Side-chain edits in a minibinder against peptide deformylase

The surface covered on Pediococcus pentosaceus peptide deformylase had three parts: a pocket with largely nonpolar walls, a proline- and tyrosine-containing patch bordered by glutamates, and a C-terminal stretch offering backbone groups for hydrogen bonding. All structures and binding effects described here were computed, and none has been tested by experiment.

Target sequence: MIKMNDITRDGNPVLRKRAEKLTFPLDPKYLKVADEMMEYLKNSQDPAIAEKYHLRAGVGLAAPQIGLSIQMASVLVPGPDNTIDLEETLVNPVIVSQSVQIAALEEGEGCLSVDKDVPGYVPRHDRITVRYQTLDGEEKTIKLRDYPAIVCQHEIDHLKGTLFYDHINKENPLDIEDNAILIG

Starting 90-residue binder: NYDIDDPEFRELLYKMFKRKIRRYPDLTDEQKEELWKLYLEAYKKYGKDVKDLSELMKVLKIISYIIYKRYLKMKGKKPVDDSYYARRFF

A model of the two together, with the target as the first chain:
């Protein structure tokens, strides 16, 4: 079970590396890692489990955040009325298309690897198309918009060694395009 | 600096409000004005002790939820449940 002490914190070089592309079939250890990453997200979103283990709630987790410099990220984005908008583990993901339209979460972003609050808008593409492989090596393409798109861009950034606050305007953290959409 | 009576700050809030409702279809000018009044009213209630940007963005998240619930009511749609708050963990 992944716990908060297993989460790599900002300052660790692994978070700034370009992660390694995985080849198929996956080593069984990475199938176990994928299961544990999704388990963390599910546990962190369960109020009883998160309180018991002092888990910080999350909607995405990239392998570098557990110390593994590999191109794998899990996302678990809840929707309204206890639905799930996106549940996926992305291997070797690539953004192959992105909108001109900019969006940002109204509350800014946070990260399990960043303990300090870093306020400001994080400009993202409102719509993206992601090409990736499943755990069994099947290639898939998904089109995303709004919150799920922001989550995936955040997680794919981790695989490139980019942290969310790299996108915040340090001089004016609320600076964003006039026509941007604030999602909240 | 975070004072609702400061014209520059009020203009910033209005820009944020416009960006918030950009995705809300089928609003009349009268409905937009009602939502804006509610936005300001909510800020007076929740934002009076805001001292820094981190606190501001947390308060704006609360206000955003209030605005969204009013919009749903205007359109005769059911309010979202607490699962909406899960989007606040990132």
């Amino acid at each position: 079970m992944i716990k908060m002490n297993d989460i790599t914190r900002d300052g660790n070089p692994v978070l700034r590396k370009r992660a390694e592309k995985l080849t198929f079939p996956l080593d069984p250890k990475y199938l176990k890692v994928a299961d544990e990453m999704m388990e963390y997200l599910k546990n962190s979103q369960d109020p009883a489990i998160a309180e018991k283990y002092h888990l910080r709630a999350g909607v995405g987790l990239a392998a570098p955040q557990i110390g593994l410099s590999i191109q794998m990220a899990s996302v678990l984005v809840p929707g309204p009325d206890n639905t799930i908008d996106l549940e996926e583990t992305l291997v070797n993901p690539v953004i192959v298309s992105q909108s001109v339209q900019i969006a940002a979460l109204e509350e800014g972003e946070g990260c399990l690897s960043v303990d300090k609050d870093v306020p400001g808008y994080v400009p993202r593409h409102d719509r993206i198309t992601v090409r990736y492989q499943t755990l069994d090596g099947e290639e898939k393409t998904i089109k995303l918009r709004d919150y799920p798109a922001i989550v995936c861009q955040h997680e794919i950034d981790h695989l490139k060694g980019t942290l969310f606050y790299d996108h915040i305007n340090k001089e004016n953290p609320l600076d964003i395009e006039d026509n941007a959409i604030l999602i909240g | 600096n975070y004072d609702i009576d400061d014209p520059e700050f009020r203009e910033l809030l209005y820009k944020m409000f416009k960006r918030k409702i950009r995705r809300y279809p089928d609003l009349t000018d009268e409905q937009k004005e009602e939502l804006w009044k509610l936005y300001l009213e909510a800020y007076k209630k929740y934002g009076k002790d805001v001292k820094d940007l981190s606190e501001l963005m947390k308060v704006l998240k609360i206000i955003s939820y209030i605005i969204y619930k009013r919009y749903l009511k205007m359109k005769g749609k059911k309010p979202v449940d607490d699962s909406y708050y899960a989007r606040r963990f990132f």

The binder's first helix lay along the C-terminal stretch, its third helix covered the patch, and its tail reached into the pocket.

The first variant put tyrosine in place of Phe90, at the tip of the tail, and was expected to be a weaker binder. The ring stayed against the target's Val59, Leu105 and Val151 but lost His154, and the backbone hydrogen bond to Cys111 disappeared. The added hydroxyl may have kept the rigid ring from seating well.

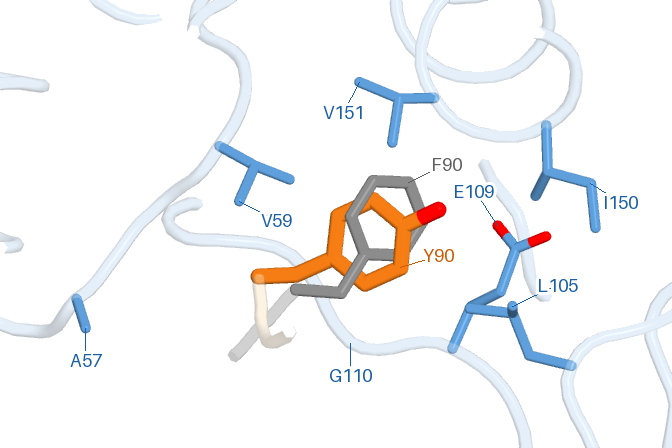
Tyrosine (orange) in place of Phe90 (gray), with target residues including Val59, Leu105 and Val151 in blue. In every panel, a dashed line is a polar contact in that particular model; only those that persist from model to model count as bonds in the text.

Methionine in place of Arg23, again with tyrosine in place of Phe90, gave a slightly weaker predicted binder. The first helix lost salt bridges to the target's Asp126 and Asp146, while the tyrosine left the nonpolar walls for the Glu107 to Gly110 loop. These contacts did not explain the milder penalty.

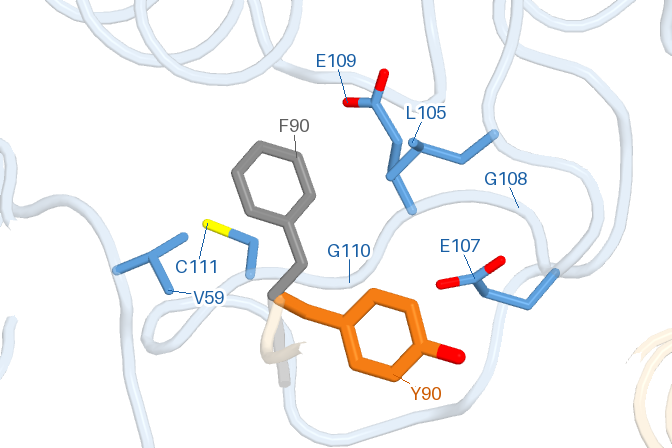
Tyrosine in place of Phe90, beside target residues Glu107 to Cys111.

With valine in place of Met57, in the third helix, a weaker binder was expected. Methionine had spanned the target's Glu107, Pro119, Gly120, Tyr121 and Leu174. Valine reached only Glu107, and was probably too short to cover the patch.

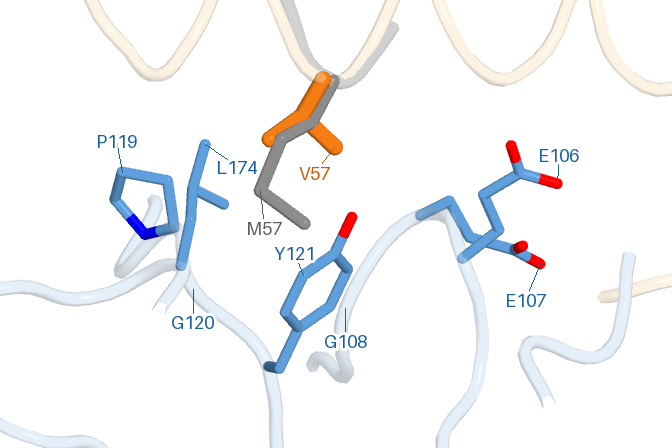
Valine in place of Met57, with target Glu107, Pro119 and Tyr121.

Phenylalanine in place of Ala86 and leucine in place of Phe90 were expected to make a stronger binder, and both were carried forward. Leucine settled among the target's Val59, Ile150, Val151 and His154, its backbone bonding to Gly110. Phe86, in the fourth helix, made no lasting target contact, but binder Lys61 and Tyr85 gained polar contacts with the target's Glu106. Neither edit could be credited alone.

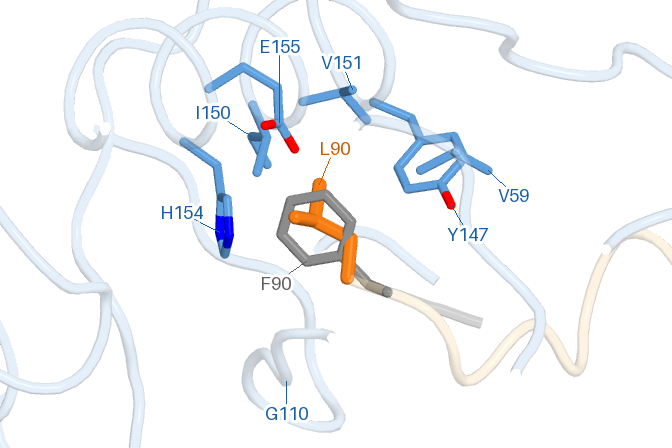
Leucine in place of Phe90, among target Val59, Ile150, Val151 and His154.

Asparagine in place of Arg19 and methionine in place of Lys20 produced a stronger predicted binder, which became the best design so far. The edits gave up salt bridges to the target's Asp178 and Glu106, respectively, and Met20 only grazed the surface. Asparagine's short amide, however, bonded to the target backbone at Glu177, Asp178 and Ala180, while binder Lys15 took over the Asp178 salt bridge. That division of labor may have helped.

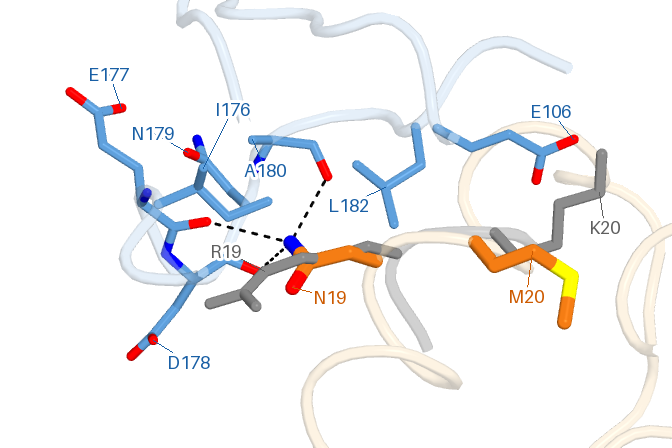
Asparagine and methionine in place of Arg19 and Lys20, near target Glu106, Asp178 and Ala180.

A weaker binder was expected from serine in place of Phe89 together with glutamine in place of Leu90. Serine turned from the target's Ala57 to Val59 segment toward Glu107 and Gly110, and glutamine left the pocket to bond with the target's Arg56. The new hydrogen bonds apparently did not repay the lost nonpolar burial.

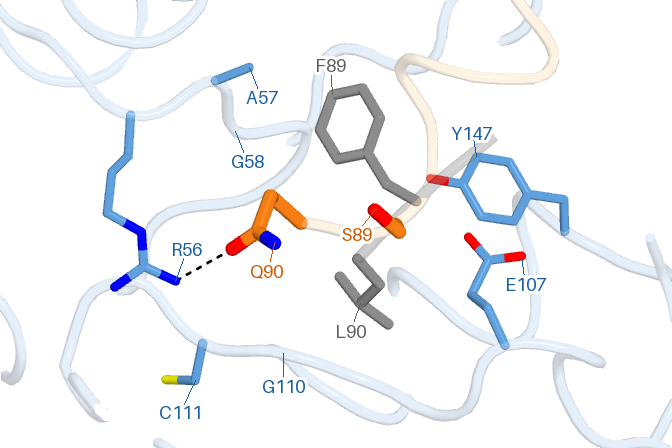
Serine and glutamine in place of Phe89 and Leu90, with target Arg56, Glu107 and Gly110.

Aspartate in place of Phe89 left predicted binding about the same and was not kept. The ring's packing gave way to a salt bridge with the target's Arg56, backbone bonds with Ala57 and Val59, and contacts from Gly110 to Leu112. A polar arrangement thus seemed able to substitute for an aromatic one.

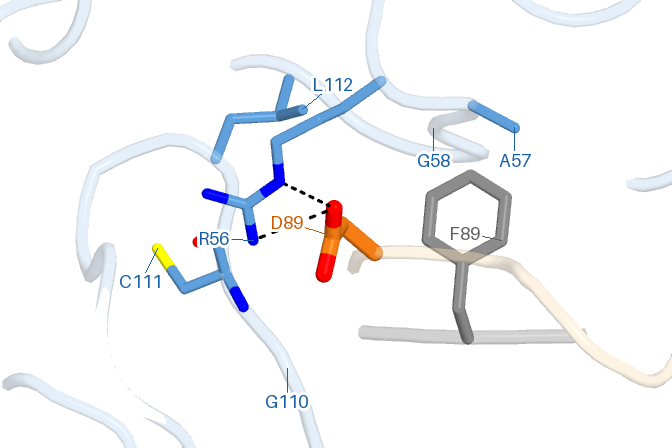
Aspartate in place of Phe89 near target Arg56 and Cys111, with the old binder overlaid on the new pose.

Isoleucine in place of Leu90 was expected to make neither a stronger nor a weaker binder, and leucine stayed. The two isomers touched the same target residues, including Leu105, Ile150 and Val151, suggesting that the pocket tolerated either branching pattern.

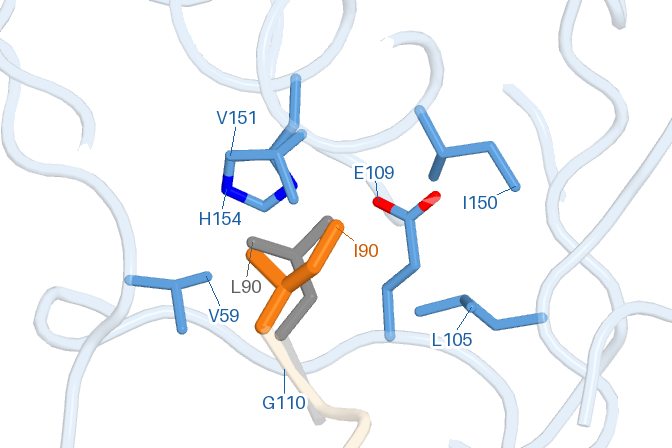
Isoleucine in place of Leu90, among target Leu105, Ile150 and Val151.

Restoring arginine in place of Asn19 gave a slightly weaker predicted binder. Arginine reclaimed the target's Asp178, and binder Lys15 lost both that salt bridge and its bond to the target's Ile176 backbone. This isolated a modest advantage for asparagine, perhaps because it left room for its neighbor.

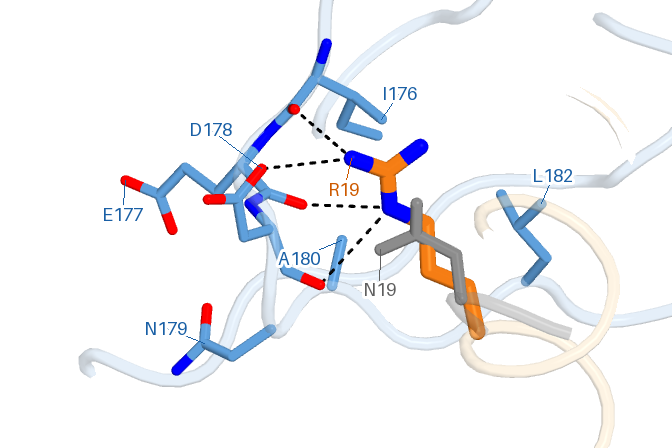
Arginine in place of Asn19, along target Ile176 to Ala180.

The variant with histidine in place of Arg88 was expected to be a weaker binder. Arginine had rested on the target's Tyr147 and bonded to its terminal Gly184. Histidine moved onto the target's Ala57, Gly58 and Val59, which binder Phe89 lost, so one tail residue appeared to displace another.

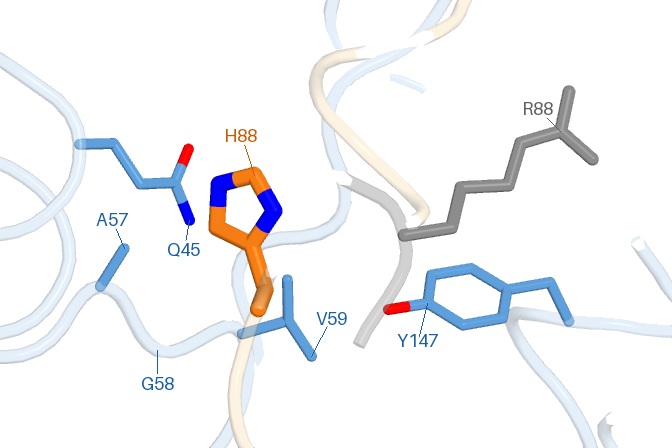
Histidine in place of Arg88 with target Ala57, Val59 and Tyr147, the old binder overlaid on the new pose.

Serine in place of Met20 with aspartate in place of Phe89 made little predicted difference, and neither was retained. Serine hydrogen-bonded to the target's Glu106 and aspartate again paired with Arg56. Binder Asn19 lost side-chain bonds to the target backbone, possibly offsetting those gains.

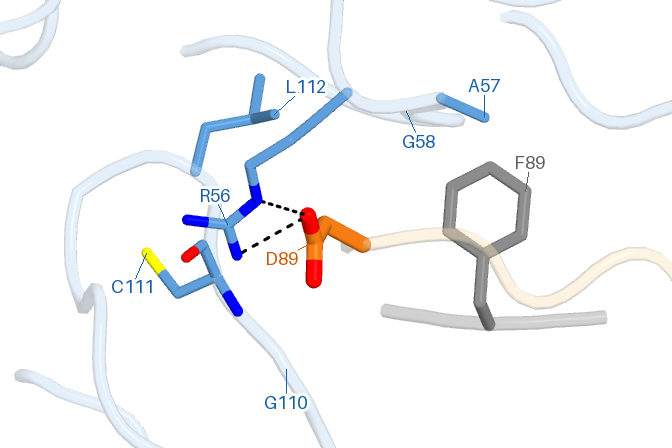
Aspartate in place of Phe89 beside target Arg56 and Leu112, with the old binder overlaid on the new pose.

A slightly weaker binder was expected with arginine in place of Asn19 and phenylalanine in place of Leu90. Binder Lys15 again lost the target's Asp178, while the ring occupied much of leucine's site. The outcome resembled that of arginine alone, suggesting little preference between phenylalanine and leucine here.

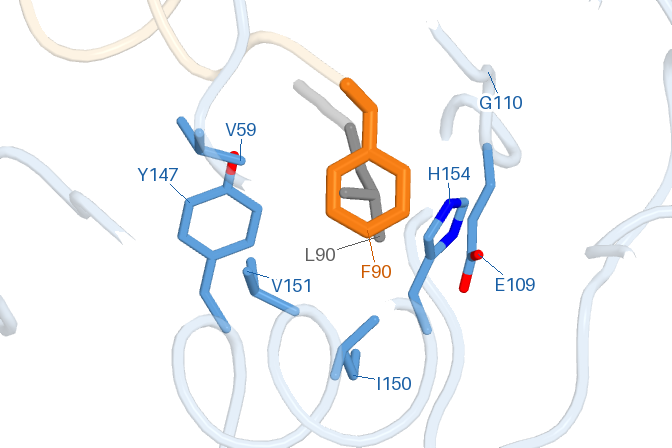
Phenylalanine in place of Leu90, among target Val59, Tyr147 and His154.

Alanine in place of Ser64, in the third helix, was expected to give a comparable binder and was not adopted. A hydrogen bond to the target's Glu106 became simple packing, so that bond appeared dispensable.

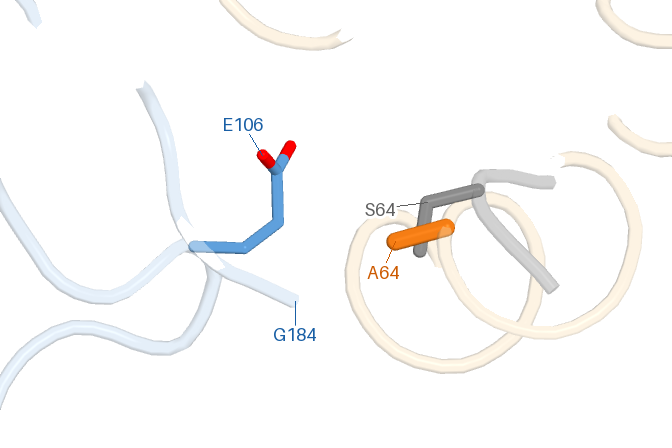
Alanine in place of Ser64, with target Glu106 and Gly184.

Combining alanine in place of Ser64 with tyrosine in place of Phe89 left predicted binding essentially level, and the best design so far stood. Alanine again rested on the target's Glu106. Tyrosine kept contact with Ala57 and reached Arg56 and Gly110 to Leu112, much as aspartate had, another sign that this part of the tail had alternative seats.

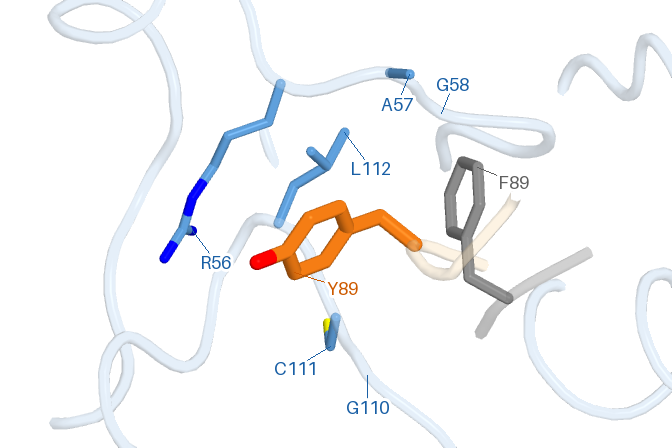
Tyrosine in place of Phe89 near target Arg56 and Cys111, with the old binder overlaid on the new pose.

With arginine in place of Leu90, the binder was expected to be about as strong, and leucine was retained. Arginine gave up the target's Leu105, Ile150 and Val151 but formed a salt bridge with Glu155 and bonded to the Gly60 and Gly110 backbones. These partners plausibly compensated for bringing a charge into the pocket.

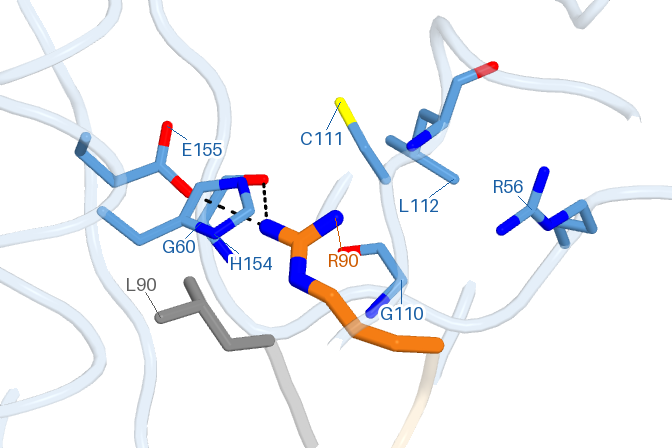
Arginine in place of Leu90 near target Gly60 and Glu155, with the old binder overlaid on the new pose.

Arginine in place of Met16, in the first helix, was expected to make a slightly stronger binder and was carried forward. Methionine had touched only the target's Tyr121. Arginine kept that contact, added Ile176 and Leu182, bonded to the Leu174 and Ile176 backbones, and paired with Asp178. Binder Lys15 lost its hold there, which may have limited the gain.

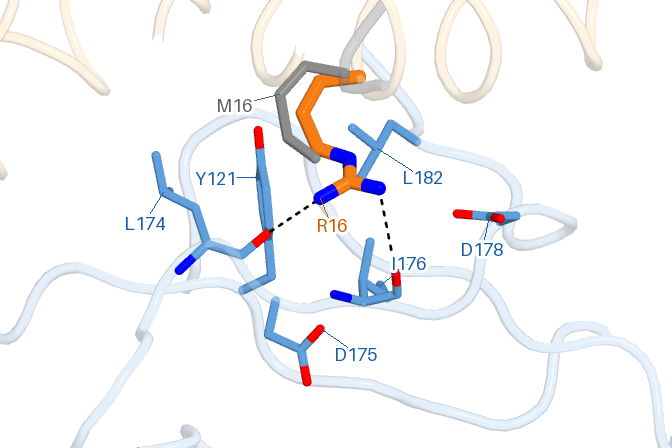
Arginine in place of Met16, with target Tyr121, Ile176 and Asp178.

Valine in place of Arg16 and phenylalanine in place of Leu60 brought no appreciable predicted change and were not kept. Valine scarcely reached the target, but binder Lys15 recovered the target's Asp178, and Phe60 extended from the third helix onto the target's Leu174. Either could have made up for the missing arginine.

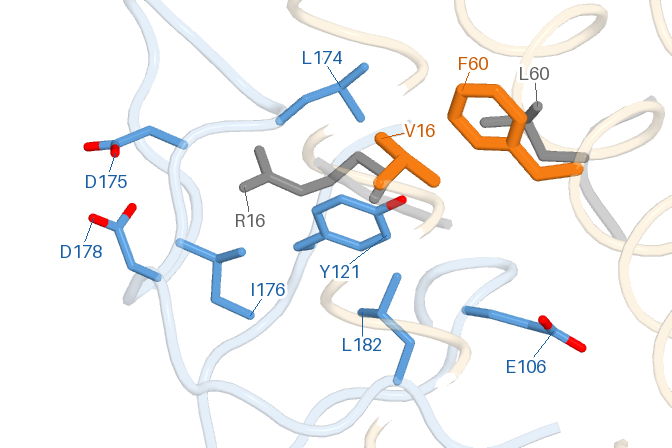
Valine and phenylalanine in place of Arg16 and Leu60, with target Tyr121, Leu174 and Asp178.

Lysine in place of Asn19 with leucine in place of Met57 yielded a weaker predicted binder. Lysine lacked asparagine's side-chain bonds to the target backbone, leucine missed the target's Gly120 and Tyr121, and binder Arg16 swung toward the target's Glu106. The cost could not be assigned to one edit.

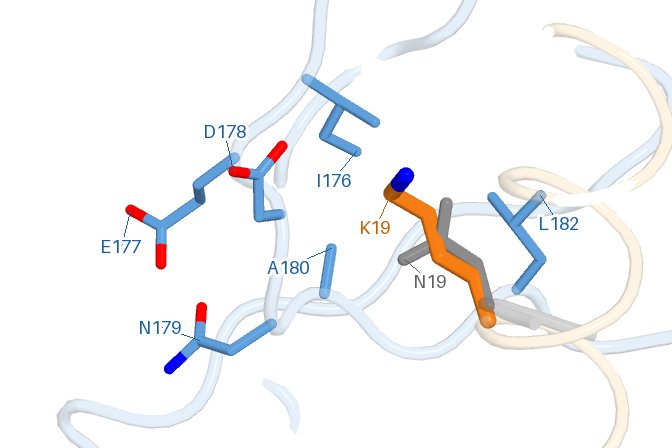
Lysine in place of Asn19, beside target Ile176, Asp178 and Ala180.

Valine in place of Arg23 and isoleucine in place of Leu53 were expected to make a far weaker binder. Valine lost most of arginine's packing against the target's Ile181 and Ile183, and binder Arg16 came away from Ile176 and Leu182. Isoleucine kept leucine's target partners, Pro119, Pro173 and Leu174. The contacts only partly explained so large a drop.

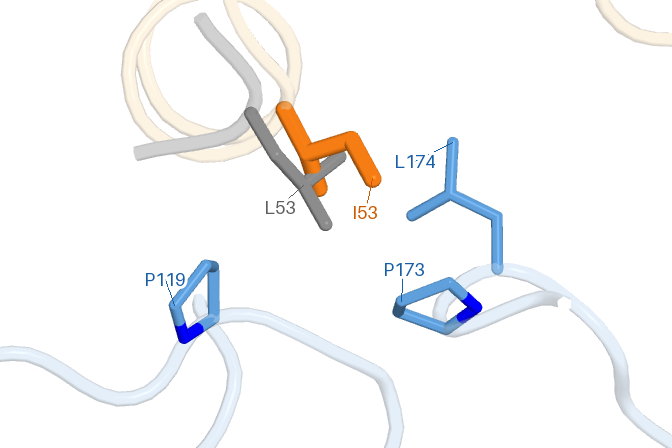
Isoleucine in place of Leu53, against target Pro119, Pro173 and Leu174.

The best design overall was the variant that introduced Arg16, which also carried Asn19, Met20, Phe86 and Leu90. It was expected to be a far stronger binder than the start, and its interface was modeled with confidence.

Final sequence: NYDIDDPEFRELLYKRFKNMIRRYPDLTDEQKEELWKLYLEAYKKYGKDVKDLSELMKVLKIISYIIYKRYLKMKGKKPVDDSYYFRRFL

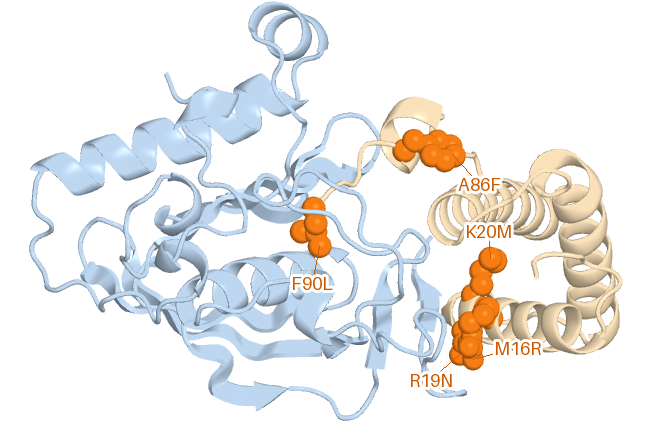
The final complex, with the target pale blue, the binder pale orange and side chains that differ from the start as orange spheres.

In the pocket, the predictions favored a nonpolar residue such as leucine or isoleucine at binder position 90. Arginine was tolerated with polar partners, whereas tyrosine fared worse than phenylalanine. Position 89 accepted an aromatic ring or aspartate, but serine there with glutamine at 90 was disfavored, as was histidine in place of Arg88. Over the target's Pro119 and Tyr121 patch, the predictions favored the long, flexible Met57 over shorter, branched side chains, while binder position 64 took serine or alanine.

Along the target's C-terminal stretch, they favored asparagine over long basic residues at binder position 19 for bonding to the backbone, with Arg16 or Lys15 nearby to pair with the target's Asp178. They also favored keeping binder Arg23 and Leu53, whose joint replacement by beta-branched residues carried the largest predicted penalty.